The target is a nuclear transport factor 2 family protein from Cyanophyceae, and the sequence used here may be only one of its domains. The binder is a nanobody of 112 residues, numbered sequentially along the chain rather than by an antibody scheme. Both the structures and the changes in binding described here are computed; none has been measured.

Target sequence: MSTPFTQDEINTFVADWYKLLDVHAPLESYKPLIADNFVLTVPEFTVEGWEGFKGWYERAIGLFFDEVHEVKSAEIVGTEGDITQVKVVVRWEASRWIPPAATSDRIIMDAYQTWHLTRSAAGTPAFVKYIVDKAEYAEGSATL
Starting binder sequence: EVQLVESGGGLVQAGGSLRLSCVASGITSLGFPSAWYRQPPGNERDWVATITRSSTKYADSVKGRFTVSRDNAKNTLYLQMNSLEPEDTATYYCWDVWFQIWGQGTLVTVSS

This is the structural model for those sequences.
């Protein structure tokens, strides 16, 4: 139905996505990137749709700061109908402060993710699924 | 919808012990940082203890007497309170750092 994403298109989208996360971009920037049937899954819970994304994002940017995402890999692993499946490995660093601590914690981990992407009406990528499969913490890292 | 429910409060004499529980529902597993707070009668809510996957921290007033723990398989946070003093009288609340929600609280009264 739609043209499959190329690896070059995926590479660009991955970089753009994490740049938005790192700068705590306003919600408007994400709206075209989140499909109507969006599902976000982490080991602790699942959220759905735009309201689910908004809630997740607002909590994340309220808790984490000085974020850095370094993409280690982003590989197309399959296509099912309109859906391109991507495996992403990203090194995430963030600071987190839990009151009333005198200092913040630093989190450093490799996140292993599965993405399901579709083409929006504009032809650009939009998330159908955003799944964090597991995290592997660096030595000395705080944990989530 | 995520909810927290505390239990285990009651009346206890000074020097006694209680164990509070906080059960989380509406999530797959309890893996985010959690905390206990308490609100003495007529006062503001005070921090008691925080637990993460890798650490615990305590307010100076309870250090050595209280122990926070959790059982992720049961989605339950615990507060073991030993050597209780009348100043520990308060409503005890659990707090989830990620969801930023409170439980309903459980009252602990420590009599002299």
């Amino acid at each position: 139905m739609s043209t499959p994403f190329t690896q070059d298109e995926i590479n660009t989208f991955v970089a753009d996505w994490y740049k938005l996360l790192d700068v705590h971009a306003p919600l408007e920037s994400y709206k075209p990137l989140i499909a109507d049937n969006f599902v976000l899954t982490v080991p602790e819970f699942t959220v759905e749709g735009w309201e689910g994304f908004k809630g997740w994002y607002e909590r994340a940017i309220g808790l984490f700061f000085d974020e850095v995402h370094e993409v280690k890999s982003a590989e197309i692993v399959g296509t099912e109908g309109d859906i391109t499946q991507v495996k992403v490995v990203v090194r995430w660093e963030a600071s987190r402060w839990i009151p009333p601590a005198a200092t913040s914690d630093r989190i450093i981990m490799d996140a292993y993710q599965t993405w399901h992407l579709t083409r929006s009406a504009a032809g650009t990528p939009a998330f159908v699924k955003y799944i964090v499969d597991k995290a592997e913490y660096a030595e000395g890292s705080a944990t989530l | 919808e995520v909810q927290l429910v505390e239990s285990g409060g009651g009346l206890v004499q000074a020097g006694g012990s209680l164990r509070l529980s906080c059960v989380a529902s509406g999530i797959t597993s309890l893996g985010f940082p959690s905390a206990w707070y308490r609100q003495p009668p007529g006062n503001e809510r005070d921090w008691v203890a925080t637990i993460t996957r890798s650490s615990t921290k305590y307010a100076d007033s309870v250090k050595g007497r209280f122990t926070v723990s959790r059982d992720n398989a049961k989605n339950t946070l615990y507060l073991q309170m030993n050597s209780l003093e009348p100043e520990d009288t308060a409503t005890y609340y659990c707090w989830d750092v990620w969801f930023q929600i409170w439980g309903q609280g459980t009252l602990v009264t420590v009599s002299s």

The modelled site on the target combines helix residues (G55, W56, R59, A60, L63), strand residues (F45, T46, V47, R96, Y137) and loop residues (E44, F64, I98, P99, P100, T143, L144). It is largely greasy and aromatic, with two charges of note, acidic E44 and basic R59. In the starting pose, binder CDR3 covers the aromatic part: W98 lies against target F45, W56, R59 and A60, F99 against F45, and V97 against L63 and I98. From CDR1, T28 shares a backbone-to-backbone hydrogen bond with E44, F32 touches E44 and F45, and P33 rests on I98 and L144. In CDR2, R53 forms a salt bridge with E44 and contacts T143. Framework W47 sits on P100. This design is the first reference; each step modifies the current reference, and a variant replaces it only if it is predicted to bind better.

The first step is a single substitution in CDR2, R53→Q. Incorporating it is predicted to boost affinity, and the variant becomes the reference. R53 had its salt bridge with target E44 and a contact with T143. Q53 gives up the salt bridge, keeps T143, and adds contact with L144 plus a backbone-to-backbone hydrogen bond to it; neighbouring S54 now also engages T143. A neutral side chain probably suits the edge beside L144 better than a charged one.

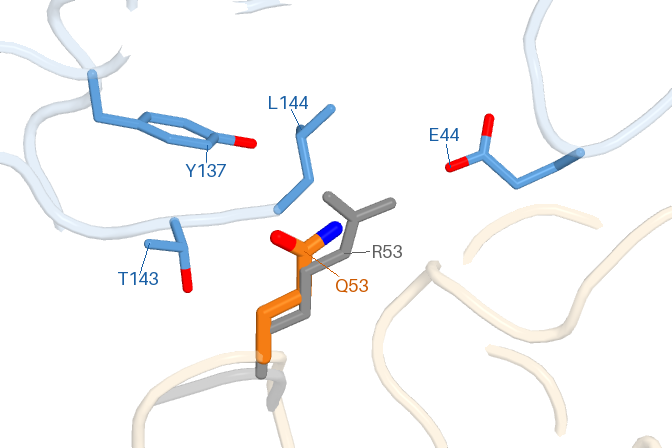
R53→Q in close-up, with the old side chain in gray, the new one in orange and target residues E44, Y137, T143 and L144 in blue. Throughout, dashed lines are the polar contacts of just the one model drawn; the discussion ignores those that don't recur across predictions.

The next step combines G31→S in CDR1 with W98→F and F99→W in CDR3. In silico, the trio should raise affinity for the target, and it is carried forward. F98 keeps the contacts W98 had with F45, W56, R59, A60 and L63, and adds F64. W99 reaches beyond F45, the only contact of F99, to V47, W56 and R59. S31 only grazes the target. The larger aromatic surface at 99 may help, but the three substitutions are not separated.

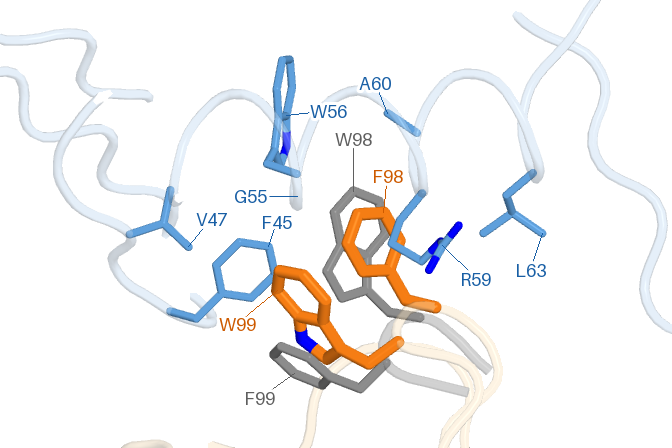
W98→F and F99→W beside target residues F45, V47, G55, W56, R59, A60 and L63.

Change: F32→M, T50→N and W99→E together. Predicted effect on the binder's hold on the target: much looser, so the reference stays. F32 had been touching E44, F45 and L144, T50 had brushed I98, and W99 had covered F45, V47, W56 and R59. The model does not place the variant reliably, so there are no new contacts to compare. Putting a charged, non-aromatic glutamate among F45, V47 and W56 is a likely part of the trouble, though the other two substitutions could contribute.

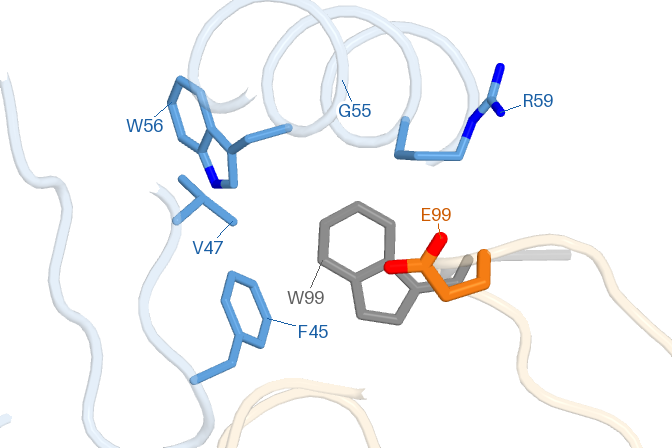
W99→E laid onto the earlier design's pose, near target residues F45, V47, G55, W56 and R59.

A single CDR2 substitution follows, T52→I. Due to it, the interaction is predicted to be badly undermined, and the reference is kept. T52 makes only marginal contact with target R96, T143 and L144, and with isoleucine the model finds no dependable arrangement. Isoleucine is bulkier and lacks the hydroxyl, either of which may matter, but such light contacts do not explain so large a loss.

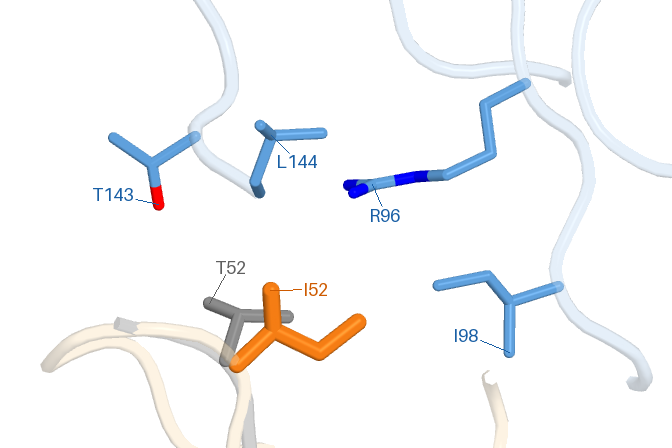
T52→I laid onto the earlier design's pose, with target residues R96, I98, T143 and L144.

In CDR3, the substitution is F98→V. Against the target, it makes for a far worse binder by prediction, and the reference does not move. F98 touches F45, W56, R59, A60, L63 and F64, more target residues than any other binder side chain. Valine is greasy too, but small and not aromatic, and no trustworthy pose emerges. It probably leaves much of that surface uncovered.

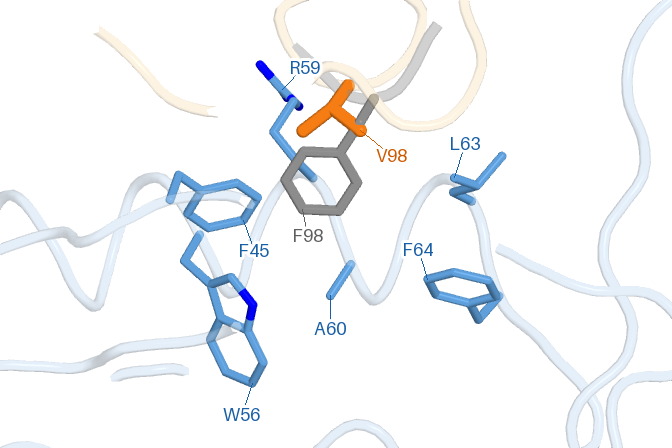
F98→V laid onto the earlier design's pose, with target residues F45, W56, R59, A60, L63 and F64.

One position along, the substitution is W99→F. Incorporating it is predicted to reduce affinity sharply, so W99 stays in the reference. Phenylalanine holds on to F45 and R59 but loses V47 and W56. F98 also loses W56, and the Q53 backbone bond to L144 disappears, while S31 gains a hydrogen bond to E44. The smaller ring likely covers too little of this aromatic patch, and the new polar bond does not make up for it.

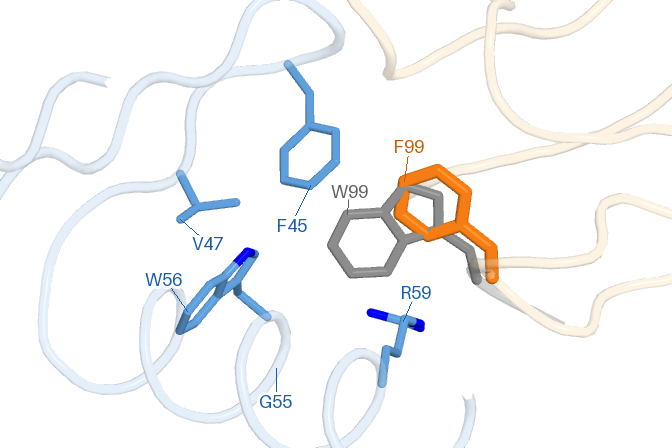
W99→F beside target residues F45, V47, G55, W56 and R59.

The work returns to CDR1 with F32→L. In silico, this substitution should raise affinity for the target, and the variant becomes the reference. F32 touched E44, F45 and L144; L32 keeps E44 and F45 but lets go of L144, while nearby S29 now reaches E44. A compact greasy side chain seems enough here, perhaps with a better local fit, since the contact count at 32 itself does not grow.

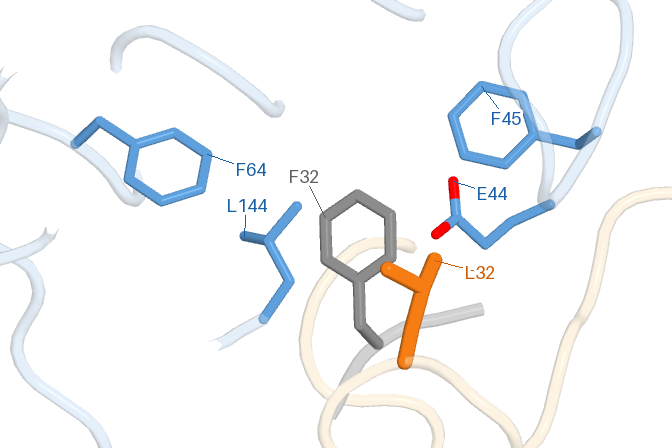
F32→L beside target residues E44, F45, F64 and L144.

Change: S55→K, in CDR2. Predicted effect on the binder's hold on the target: much looser, and the reference remains. Neither S55 nor K55 keeps a steady contact with the target, yet the whole pose shifts, and the CDR1 contacts of S29 with E44 and L32 with E44 and F45 are lost. A long, charged side chain may be hard to accommodate at this spot, though the contacts do not show why.

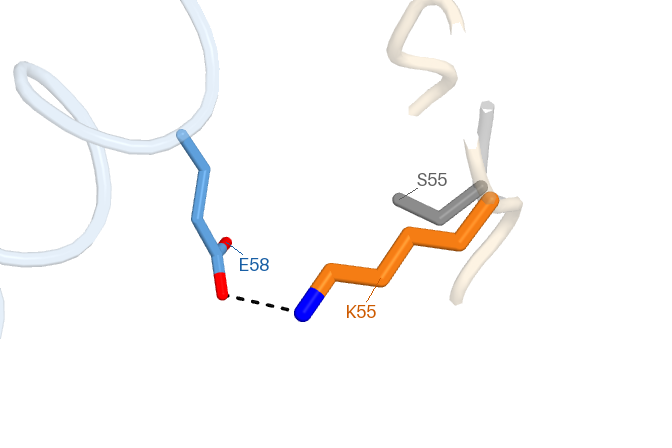
S55→K near target residue E58, with the old binder laid onto the new pose.

Three substitutions come together next: I27→L and S31→H in CDR1, and Q53→H in CDR2. Due to them, the interaction is predicted to be severely undermined, and none is kept. I27 and S31 only skim the target, near F45 and T46 and near E44 and L144. Q53 does more, lying on L144 and sharing a backbone-to-backbone hydrogen bond with it. The model offers no reliable pose for the variant, so the loss cannot be assigned to any one of the three.

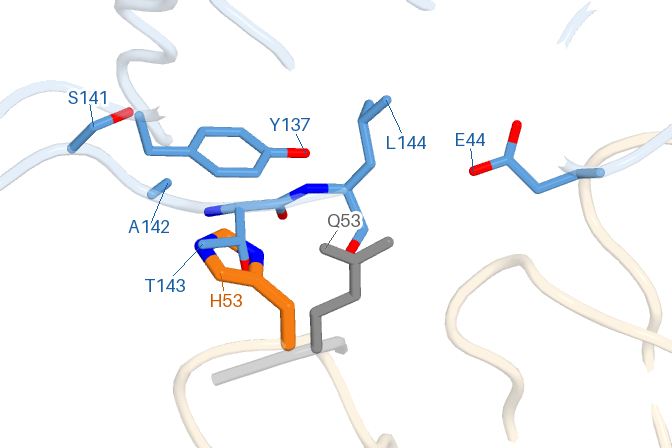
Q53→H laid onto the earlier design's pose, near target residues E44, Y137, S141, A142, T143 and L144.

At the neighbouring CDR2 position the substitution is S54→D. Against the target, it makes for a worse binder by prediction, a clear loss though not among the largest, and the reference holds. S54 touches T143 and hydrogen-bonds to it through both backbone and side chain, and D54 is modelled with all of these contacts intact. The contacts therefore do not account for the drop; the added negative charge is one possible cost.

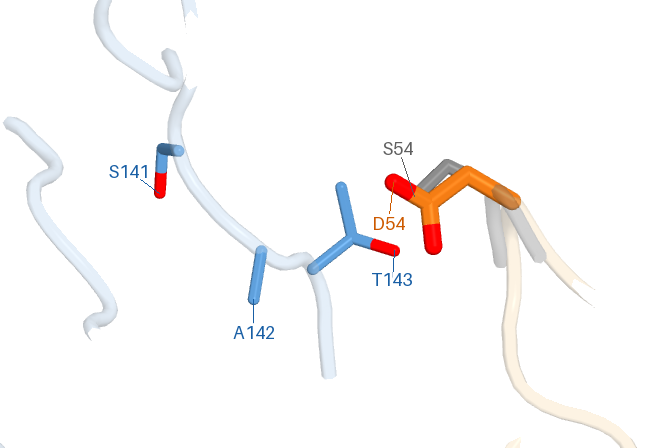
S54→D beside target residues S141, A142 and T143.

Another triple pairs T50→G and T52→S in CDR2 with W99→N in CDR3. Incorporating them is predicted to reduce affinity greatly, and the reference is unchanged. T50 and T52 touch the target only lightly, whereas W99 covers F45, V47, G55, W56 and R59. No settled pose is found for the variant. Small, polar asparagine is poorly matched to that aromatic surface, but the CDR2 substitutions may share the blame.

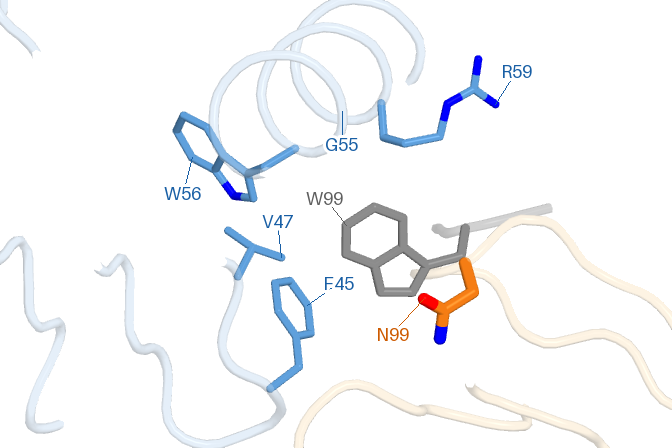
W99→N laid onto the earlier design's pose, near target residues F45, V47, G55, W56 and R59.

T52→S is now tried alone. In silico, it should lower affinity for the target by a wide margin, so T52 stays. Serine keeps the hydroxyl and drops only a methyl group, yet the marginal contacts with R96, I98, T143 and L144 give way to a pose the model cannot settle. The missing methyl may leave a small gap, but the contacts seem too slight to explain the size of the effect.

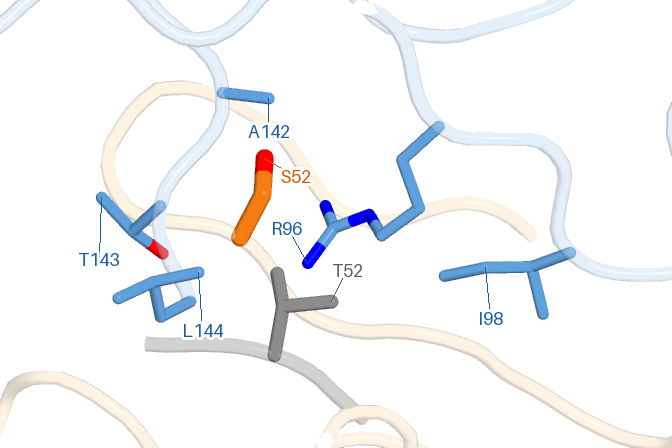
T52→S near target residues R96, I98, A142, T143 and L144.

Change: S54→P. Predicted effect on the binder's hold on the target: much looser, and the reference stands. S54 bonds to T143 through both its backbone and its side chain. Proline has no hydroxyl and stiffens the backbone, so it is likely to disturb both links, and the model arrives at no convincing pose.

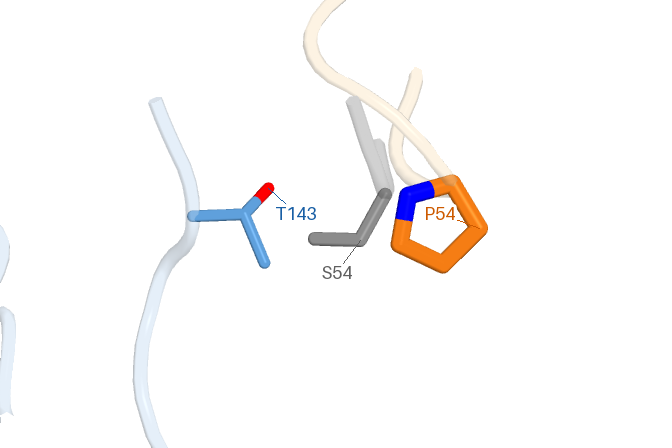
S54→P laid onto the earlier design's pose, beside target residue T143.

This step joins P33→G in CDR1, Q53→R in CDR2 and F98→W in CDR3. Due to them, the interaction is predicted to be heavily undermined, and all three are dropped. G33 loses P33's contacts with I98 and L144. R53 regains a salt bridge with E44 and bonds to the backbone of L144. W98 no longer reaches L63 or F64, and W99 loses V47 and W56. The lost greasy contacts probably outweigh the regained charge pairing, but the substitutions are not isolated.

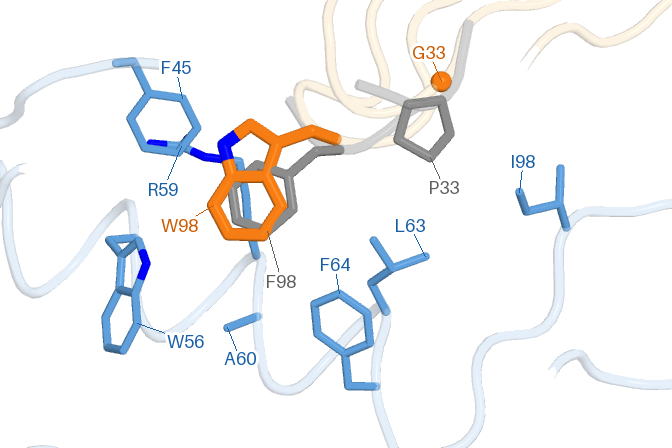
F98→W and P33→G, with target residues F45, W56, R59, A60, L63, F64 and I98.

Near the end of CDR3 comes Q100→E. Against the target, it makes for a roughly unchanged binder by prediction, so the reference is retained. Q100 hydrogen-bonds to R59; E100 forms a salt bridge with the same arginine and lies against it. One polar partnership appears to stand in for the other, with no clear gain from the added charge.

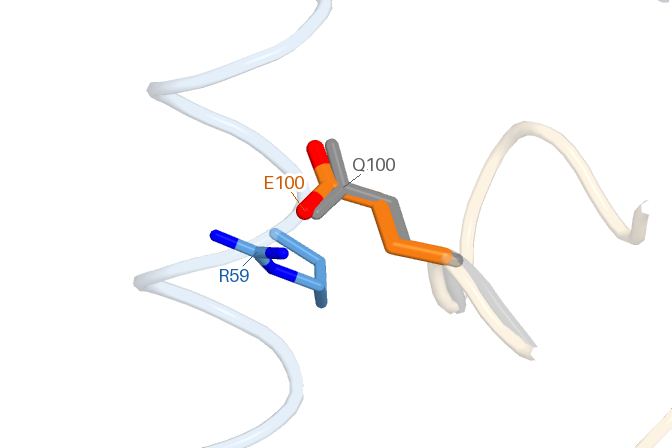
Q100→E beside target residue R59.

The same position then takes Q100→L. Incorporating it is predicted to reduce affinity strongly, and Q100 remains. Leucine is similar in size but cannot hydrogen-bond through its side chain, so R59 probably loses its polar partner. The model gives no firm pose.

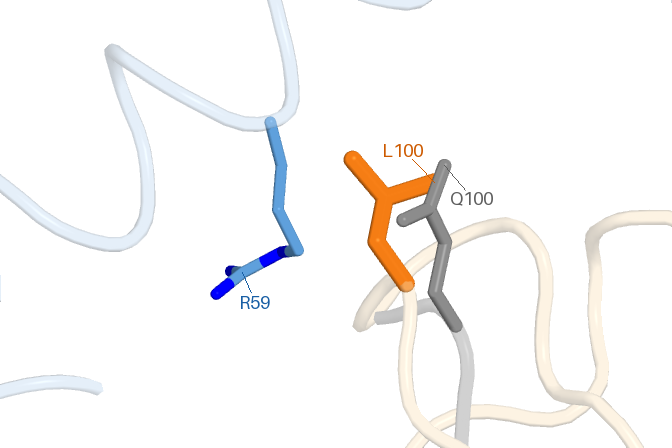
Q100→L beside target residue R59.

Three CDR1 substitutions follow: I27→W, S31→K and L32→R. In silico, they should lower affinity for the target considerably, and the reference stays put. W27 and K31 still only skim the target. R32 gains a salt bridge with E44 but loses L32's contact with F45, and Q53 trades L144 for T143. Replacing a greasy side chain with a charged one at 32 may be costly despite the new ion pair, although the trio leaves this unproven.

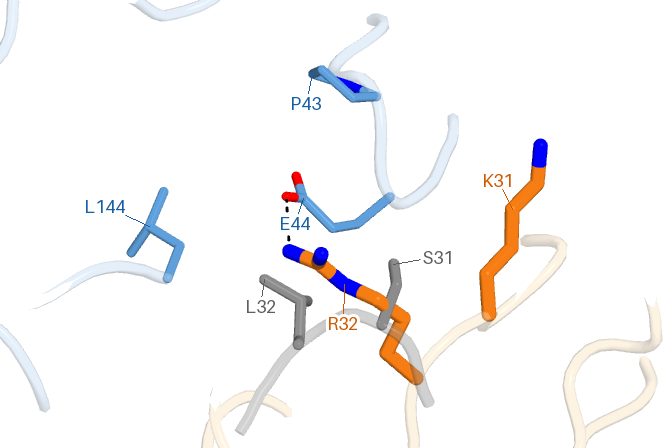
L32→R and S31→K near target residues P43, E44 and L144, with the old binder laid onto the new pose.

Change: T52→V. Predicted effect on the binder's hold on the target: much looser, and the reference is not replaced. Valine closely matches threonine in shape but has no hydroxyl, and again the model reaches no trustworthy pose. Beside the serine result, this suggests that both the methyl and the hydroxyl of T52 matter, though its faint contacts do not show how.

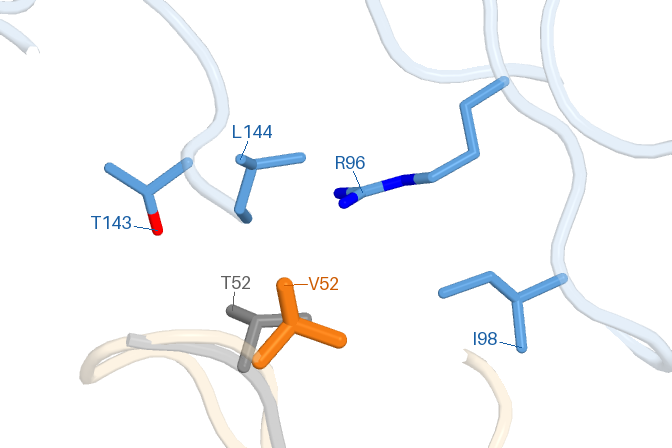
T52→V laid onto the earlier design's pose, near target residues R96, I98, T143 and L144.

The best design overall is the reference set by F32→L. It carries R53→Q, G31→S, W98→F, F99→W and F32→L, and is predicted to bind far better than the starting design.

Final binder sequence: EVQLVESGGGLVQAGGSLRLSCVASGITSLSLPSAWYRQPPGNERDWVATITQSSTKYADSVKGRFTVSRDNAKNTLYLQMNSLEPEDTATYYCWDVFWQIWGQGTLVTVSS

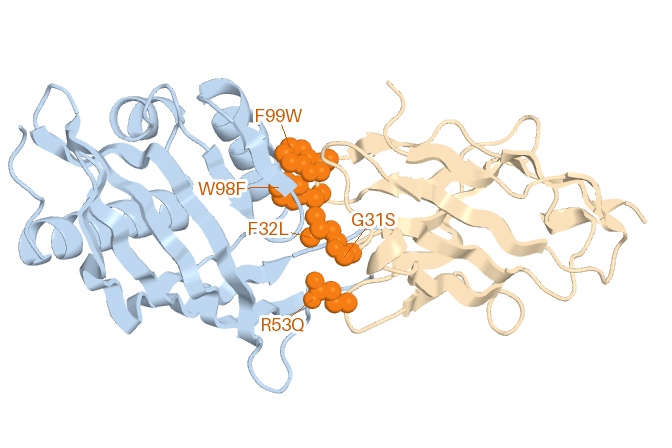
The whole final complex, with the target in pale blue, the binder in pale orange and the side chains that differ from the start as orange spheres.

What the predictions favor for this target is a snug aromatic core with a neutral, carefully shaped rim. The core is F98 and W99, set against F45, V47, W56, R59, A60, L63 and F64. Position 98 wants an aromatic side chain: valine alone is predicted to be far worse, while the evidence on phenylalanine against tryptophan comes only from combined substitutions. Position 99 favors the full breadth of tryptophan, since phenylalanine alone falls well short; glutamate and asparagine also fail, but only in company. Next to them, position 100 needs a polar partner for R59, a role glutamine and glutamate fill about equally well and leucine does not.

In CDR1, a compact greasy residue suits position 32, where leucine is favored over phenylalanine; methionine and arginine appear only in losing combinations. P33 touches I98 and L144 and is worth keeping, though its loss is never tested alone. In CDR2, glutamine at 53 is preferred to arginine, so a salt bridge with E44 is no guarantee of a gain. S54 is best left as serine against T143, since both aspartate and proline cost predicted affinity. T52 tolerates none of isoleucine, serine or valine, despite its light contacts, and lysine at 55 is also to be avoided. The broader caution is that a position with little visible contact can still matter a great deal, and that a new charge near this site should not be assumed to help.